Student: The target is the GrdX protein from Pyramidobacter.

Target sequence: MSCRFILLTNNPRYKDRADLPVQFVDGAGRDVIAAGRDLIHKGWVLQNHPLYGNFRPHQQPFRTLLLKKDEKSGFDEYGLNLIEEAGLVYANDPHPLTPAQTPPRMSADCSEIDFELMKETLLKNDLIR

Starting nanobody sequence: EVQLVESGGRLVRTGGSLRLSCAASGYTFSRYPMGWFRQAPGKEREVVAAIDGFGRFTWYADSVKGRFTISRDNAKNTVYLQMNSLKPEDTAVYYCARAASPAGLGNFRSGYDYWGQGTQVTVSS

This is the structural model for those sequences.
Amino acid sequence: MSCRFILLTNNPRYKDRADLPVQFVDGAGRDVIAAGRDLIHKGWVLQNHPLYGNFRPHQQPFRTLLLKKDEKSGFDEYGLNLIEEAGLVYANDPHPLTPAQTPPRMSADCSEIDFELMKETLLKNDLIR
Amino acid sequence: EVQLVESGGRLVRTGGSLRLSCAASGYTFSRYPMGWFRQAPGKEREVVAAIDGFGRFTWYADSVKGRFTISRDNAKNTVYLQMNSLKPEDTAVYYCARAASPAGLGNFRSGYDYWGQGTQVTVSS
């Protein structure tokens, strides 16, 4: 019935979306992954695949996760496995892009691509129209 | 040994429907994402749909979105592709494939390590 969401992201595209339950991560994509892992340990359930979009850490500085919690939620063991594997992908990339090191035009393009990739997940959870 | 066997391909009319199956054996099926690919004569093999190991997340190519549905039954070690509103452009050999890593969704051509033999789908006008 009633449930709560966290839209965990380092993508500045979401900073002006007061209509969304944004929890901003001031850091790199690996920091979003780590924060998502911590939320799963606190009972939140992953709603999108953490490596969705087929971008390597060196190709995309932004990462966005949707997590959901309701009263009947159990521990998301599968989601934990996925996000731990995503953490390894980030740790093993020799040259990950960070938002601070990304030129402004590239940053704007990557930000919009990350936003577009999340649309289906947000629609499925009735967070946008 | 890892084996993937597709079935269900046949001739259907435009607008028709068809369900493909891929029986998997030789590995822990539920740990690996699976994909459906297709290759038309003279064209490169392209990814059609992908599904993660638990069946929680799916991906579709834009050309099939809304018409095709990937699903899996981990109790039967089988992945399916339900194809609706078929078009002549969907004519191809369809392959199922296993992602090489449990972490990836495998929504592109790279990152798949085992492939089936293929099943022919022909959509007539």

Tutor: Every structure and binding outcome here is a computer prediction, not a measurement.

Student: Numbering sequentially along each chain, what does p.Asp52Ser do in the binder's CDR2?

Tutor: The starting design, our template for now, has no reliable placement on the target, so Asp52 has no assignable partners. Predicted binding is weaker with serine. The mutant's placement is also uncertain, leaving the loss unexplained, and Asp52 stays.

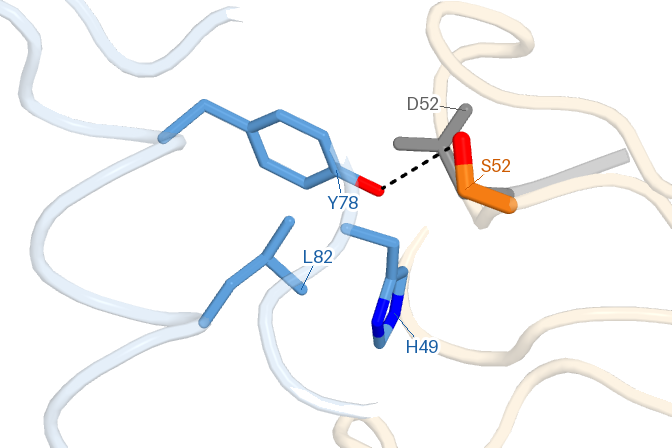
The p.Asp52Ser site, with the old side chain gray, the new one orange, and target His49, Tyr78 and Leu82 blue. In every panel, a dashed line is a polar contact in that particular model; the text goes by what most predictions agree on, which may be fewer bonds.

Student: What about p.Gly104Ser, in CDR3?

Tutor: What Gly104 touches is likewise unknown. Predicted binding is about the same, still with no dependable pose, so the template is unchanged.

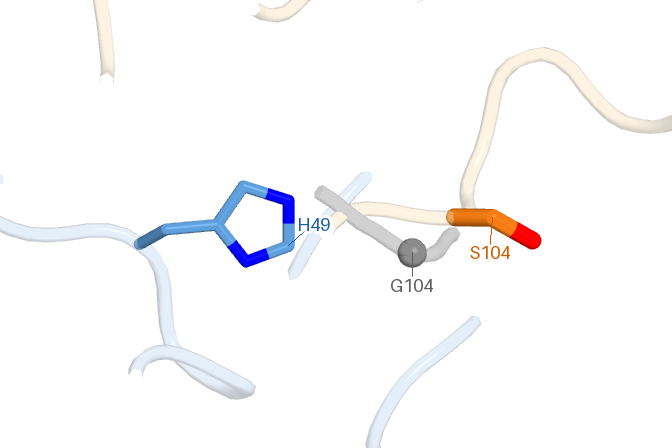
The p.Gly104Ser substitution with target His49.

Student: And p.Phe108Tyr, in the same loop?

Tutor: This adds a hydroxyl to a ring whose partners are unresolved. The mutant is predicted to bind about as tightly as the template. Its position remains unclear, and it is not carried forward.

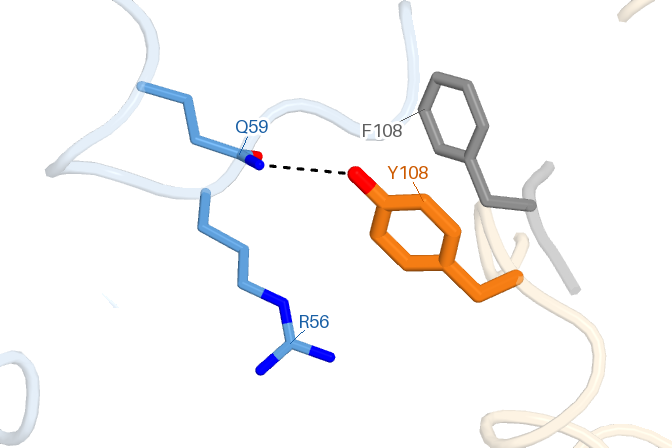
The p.Phe108Tyr site with target Arg56 and Gln59, the old binder overlaid on the new pose.

Student: How does p.Arg56Ser in CDR2 fare?

Tutor: It removes a long, positive side chain with no trustworthy contacts yet. Predicted binding weakens. Neither structure is certain enough to say why, and the binder keeps Arg56.

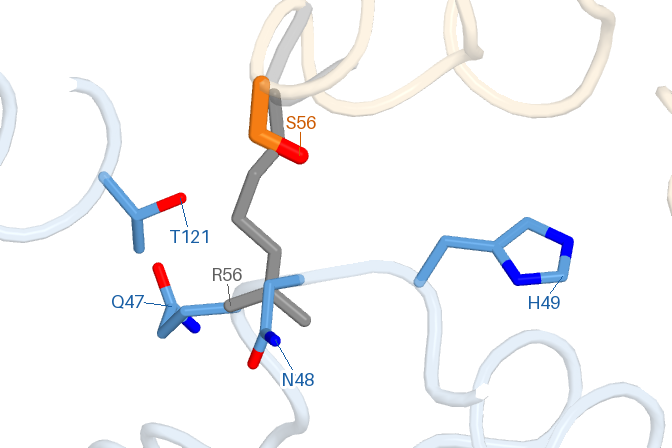
The p.Arg56Ser site with target Gln47, Asn48, His49 and Thr121, the old binder overlaid on the new pose.

Student: Suppose p.Gly53Ala and p.Phe57Arg in CDR2 come with p.Ala103Ser in CDR3?

Tutor: None of the original residues can be located against the target. This mutant is predicted to bind more weakly and is dropped. It has no credible pose either, and no one substitution can be blamed.

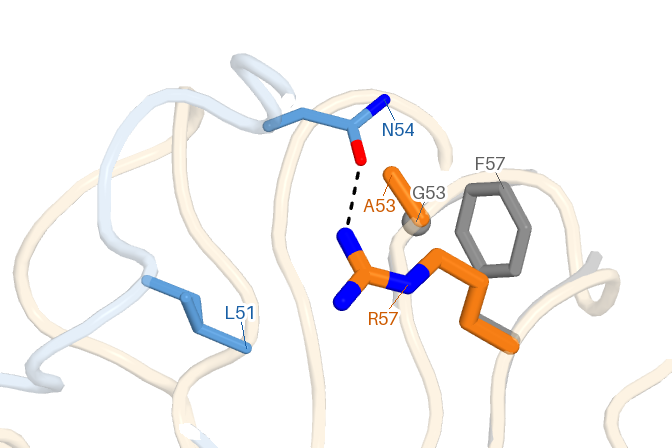
The p.Phe57Arg and p.Gly53Ala sites with target Leu51 and Asn54, the old binder overlaid on the new pose.

Student: And p.Phe57Leu alone?

Tutor: Phe57, its partners still undefined, gives way to a smaller hydrophobic residue. Predicted binding is weaker, so phenylalanine stays. The ring's size or shape may matter, but there is no reliable structure to confirm that.

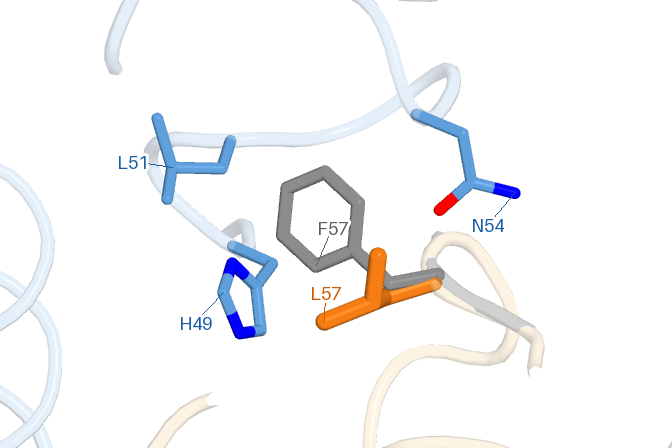
The p.Phe57Leu site with target His49, Leu51 and Asn54, the old binder overlaid on the new pose.

Student: What happens with p.Phe54Arg in CDR2?

Tutor: Phe54 has no settled contacts either. With arginine, predicted binding is stronger, and this mutant becomes the template. The binder now has a well-defined pose, with Arg54 lying against Tyr78 on a target helix. Arginine's long chain and flat charged tip can rest on an aromatic ring while staying hydrated, which may suit this spot better than a wholly hydrophobic group.

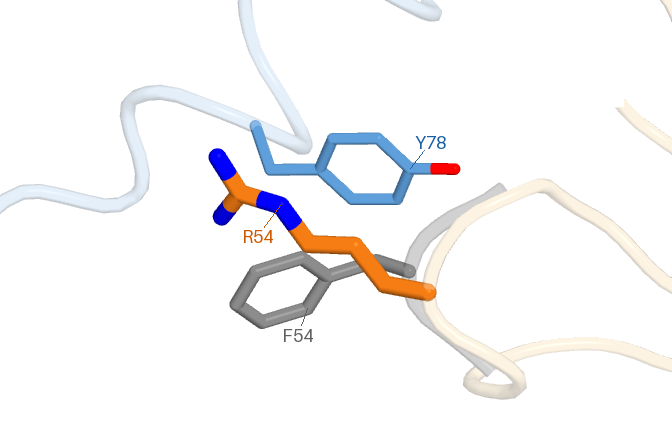
The p.Phe54Arg substitution with target Tyr78.

Student: How about p.Gly104Tyr in CDR3?

Tutor: In this template, Gly104 only grazes target His49. The mutant is predicted to bind more tightly and takes over as template. Tyr104 packs against target Leu51, Asn54 and Val89, although binder Ala103 loses its packing with target Glu85, and binder Phe108 with target Asn54. The ring probably covers a partly hydrophobic surface that glycine, or the serine tried in the starting design, is too small to reach.

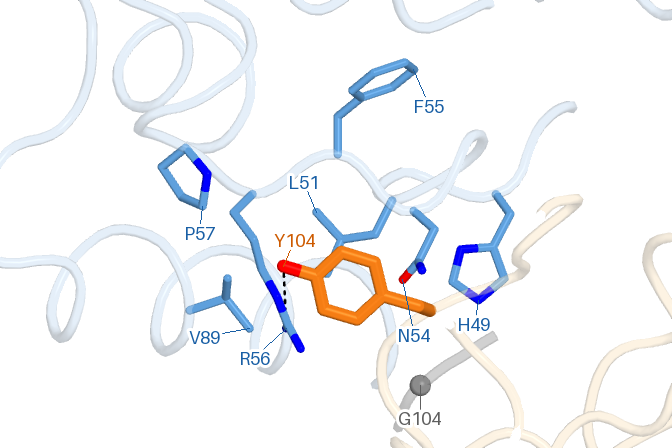
The p.Gly104Tyr site among target His49, Leu51, Asn54, Arg56 and Val89.

Student: And p.Tyr104Arg at that same position?

Tutor: That replaces the ring resting on target Leu51, Asn54 and Val89. Predicted binding is weaker, so Tyr104 remains. Arg104 loses that packing and sits near the target's Arg56, where repulsion between positive charges likely adds to the cost.

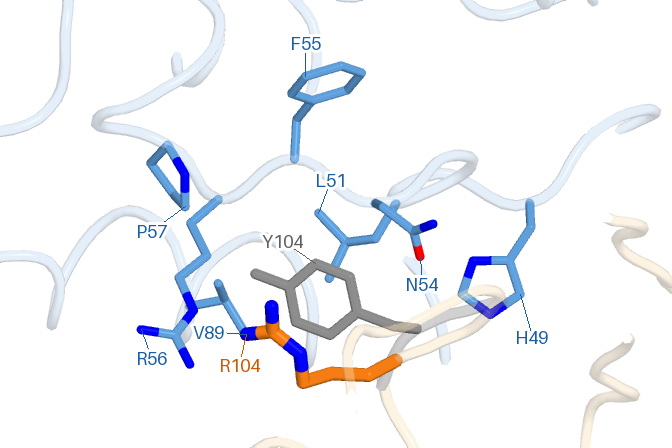
The p.Tyr104Arg site among target Leu51, Asn54, Arg56 and Val89.

Student: What does p.Asp52Arg do in CDR2?

Tutor: Asp52 now hydrogen-bonds to target Tyr78 and lies against it. The mutant is predicted to bind far more weakly and is discarded. It no longer has a dependable pose. Since serine also weakened predicted binding in the starting design, a short, negative hydrogen-bond acceptor seems to fit here, while arginine may crowd the site.

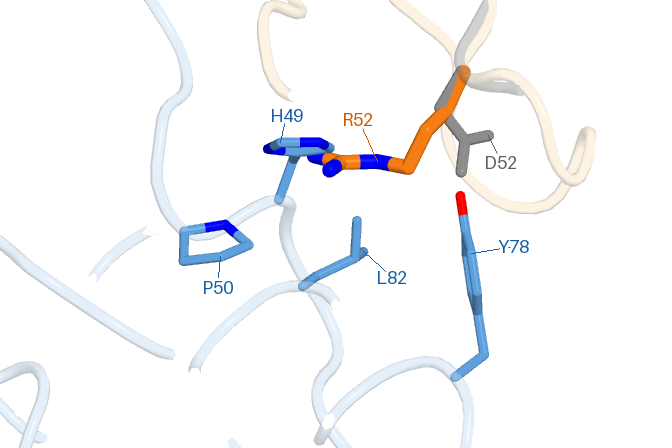
The p.Asp52Arg mutant overlaid on the earlier pose, with target His49, Pro50, Tyr78 and Leu82.

Student: What of p.Arg56Tyr in CDR2, together with p.Tyr104Met and p.Leu105Gln in CDR3?

Tutor: Binder Arg56 forms a salt bridge with target Asp76, hydrogen-bonds to the Leu46 backbone and leans on Tyr78. Tyr104 covers target Leu51, Asn54 and Val89. Leu105 meets target His49 and makes a backbone hydrogen bond with target Gly53.

Predicted binding is far weaker, and the template stands. The mutant cannot be placed reliably. Disturbing a charge pair and hydrophobic packing in two loops at once is a plausible cause, but the individual effects cannot be separated.

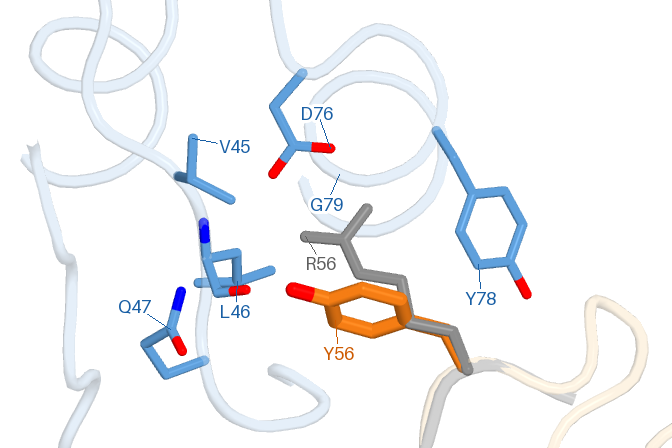
The p.Arg56Tyr site, with the mutant overlaid on the earlier pose, near target Leu46, Asp76 and Tyr78.

Student: And p.Asn107Phe in CDR3?

Tutor: Asn107 just brushes target Gly53 and Leu117. Predicted binding strengthens, making this the template. Phe107 packs against both and against target Tyr52, while binder Thr58 gains a hydrogen bond to target Lys124. The larger, nonpolar ring probably fills space that asparagine leaves open.

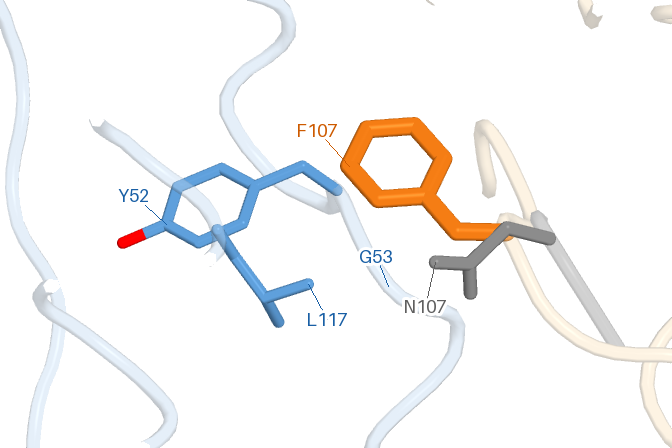
The p.Asn107Phe substitution with target Tyr52, Gly53 and Leu117.

Student: How do p.Gly106Pro, p.Phe107Tyr and p.Phe108Thr do together?

Tutor: In CDR3, Gly106 lightly touches target Gly53 and Asn54, Phe107 sits against target Tyr52, Gly53 and Leu117, and Phe108 rests on target Gly53 and Phe55. The combination is predicted to bind more tightly, and all three enter the template.

Pro106 presses against target Asn54, Tyr107 keeps the previous ring's partners, and Thr108 only skims Asn54. Binder Ser110 gains a hydrogen bond to that asparagine, while Tyr104 stops packing against it. Proline may stiffen the loop in a useful shape, but the credit belongs to the set.

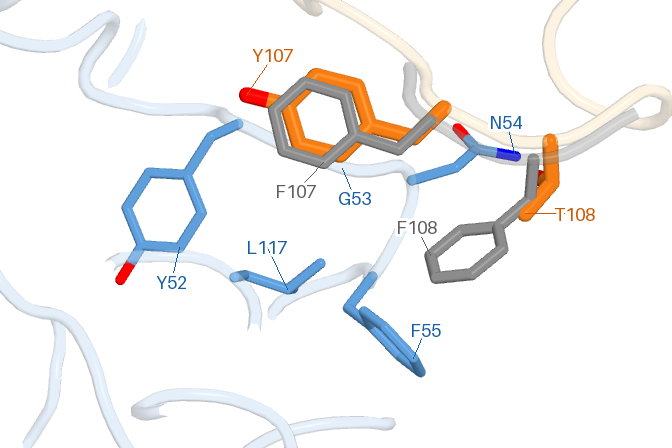
The p.Phe107Tyr and p.Phe108Thr sites with target Tyr52, Gly53, Asn54, Phe55 and Leu117.

Student: What about p.Arg54Gln and p.Phe57Arg in CDR2, with p.Leu105Ile in CDR3?

Tutor: Arg54 lies on target Tyr78, and Phe57 nestles among target Leu46, Gln47, Asn48, His49 and Leu82. Leu105 touches target His49, with backbone hydrogen bonds to the backbone of target Leu51 and Gly53.

Predicted binding is much weaker, so none is kept. No clear pose remains. Putting a charge in Phe57's partly hydrophobic niche could be costly, as could branching near the bonded backbone at 105, but this mutant isolates none of its substitutions.

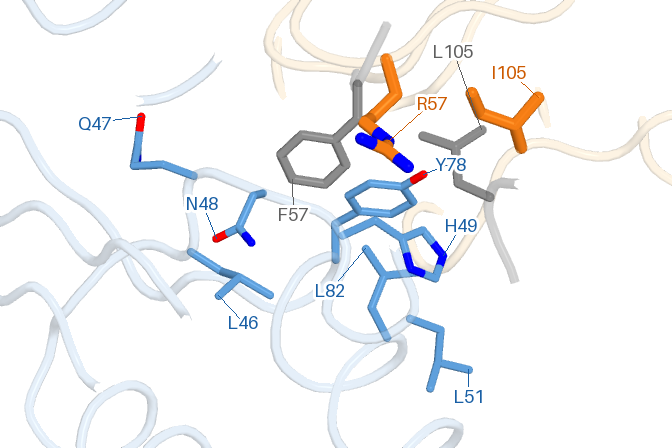
The p.Phe57Arg and p.Leu105Ile sites with target Leu46, His49, Leu51, Tyr78 and Leu82.

Student: And p.Ala103Ser by itself?

Tutor: Ala103, in CDR3, makes only glancing contact with target His49, Leu51 and Val89. Predicted binding is essentially unchanged, and the template keeps alanine. Ser103 hydrogen-bonds to target Glu85. The binder's Tyr60 backbone gains a hydrogen bond to target Glu120, while binder Lys65 loses its salt bridge to that glutamate. These changes may cancel out.

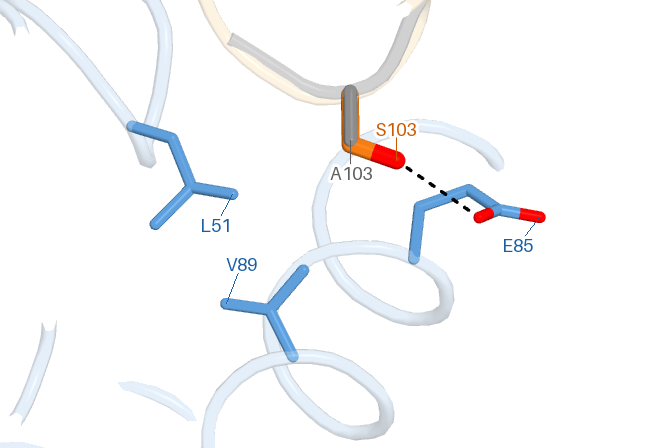
The p.Ala103Ser substitution with target Leu51, Glu85 and Val89.

Student: Which design ranks highest overall?

Tutor: The template carrying p.Phe54Arg, p.Gly104Tyr, p.Gly106Pro, p.Asn107Tyr and p.Phe108Thr relative to the start. Its predicted binding is far stronger than the starting design's, and its interface is modelled with confidence.

Final sequence: EVQLVESGGRLVRTGGSLRLSCAASGYTFSRYPMGWFRQAPGKEREVVAAIDGRGRFTWYADSVKGRFTISRDNAKNTVYLQMNSLKPEDTAVYYCARAASPAYLPYTRSGYDYWGQGTQVTVSS

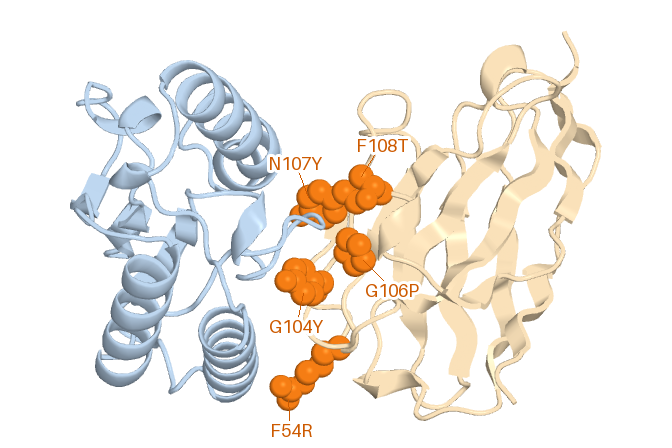
The whole final complex, with the target pale blue, the binder pale orange and side chains that differ from the start as orange spheres.

Student: So what does this target want from a binder?

Tutor: The predictions favor a grip shared by CDR2 and CDR3. In CDR2, target Tyr78 is met by a short hydrogen-bond acceptor, Asp52, and by arginines at 54 and 56, the latter also pairing with target Asp76. An aromatic Phe57 fits between the target's Leu46 to His49 loop and Leu82. Binder Thr58 and framework Lys65 add polar links to target Lys124 and Glu120, respectively, though neither is tested by substitution.

In CDR3, they favor aromatic rings at 104, against target Leu51, Arg56 and Val89, and at 107, against target Tyr52, Gly53 and Leu117. Between them, Leu105 pairs its backbone with the target loop, while Pro106 and Ser110 engage target Asn54. Pro106, Tyr107 and Thr108 are supported only as a group.

They disfavor a positive charge at 104 near target Arg56, serine or arginine at 52, serine at 56 and leucine at 57, as well as the combinations that replace interface residues in both loops at once. An extra hydrogen bond, as with Ser103, does not guarantee stronger predicted binding.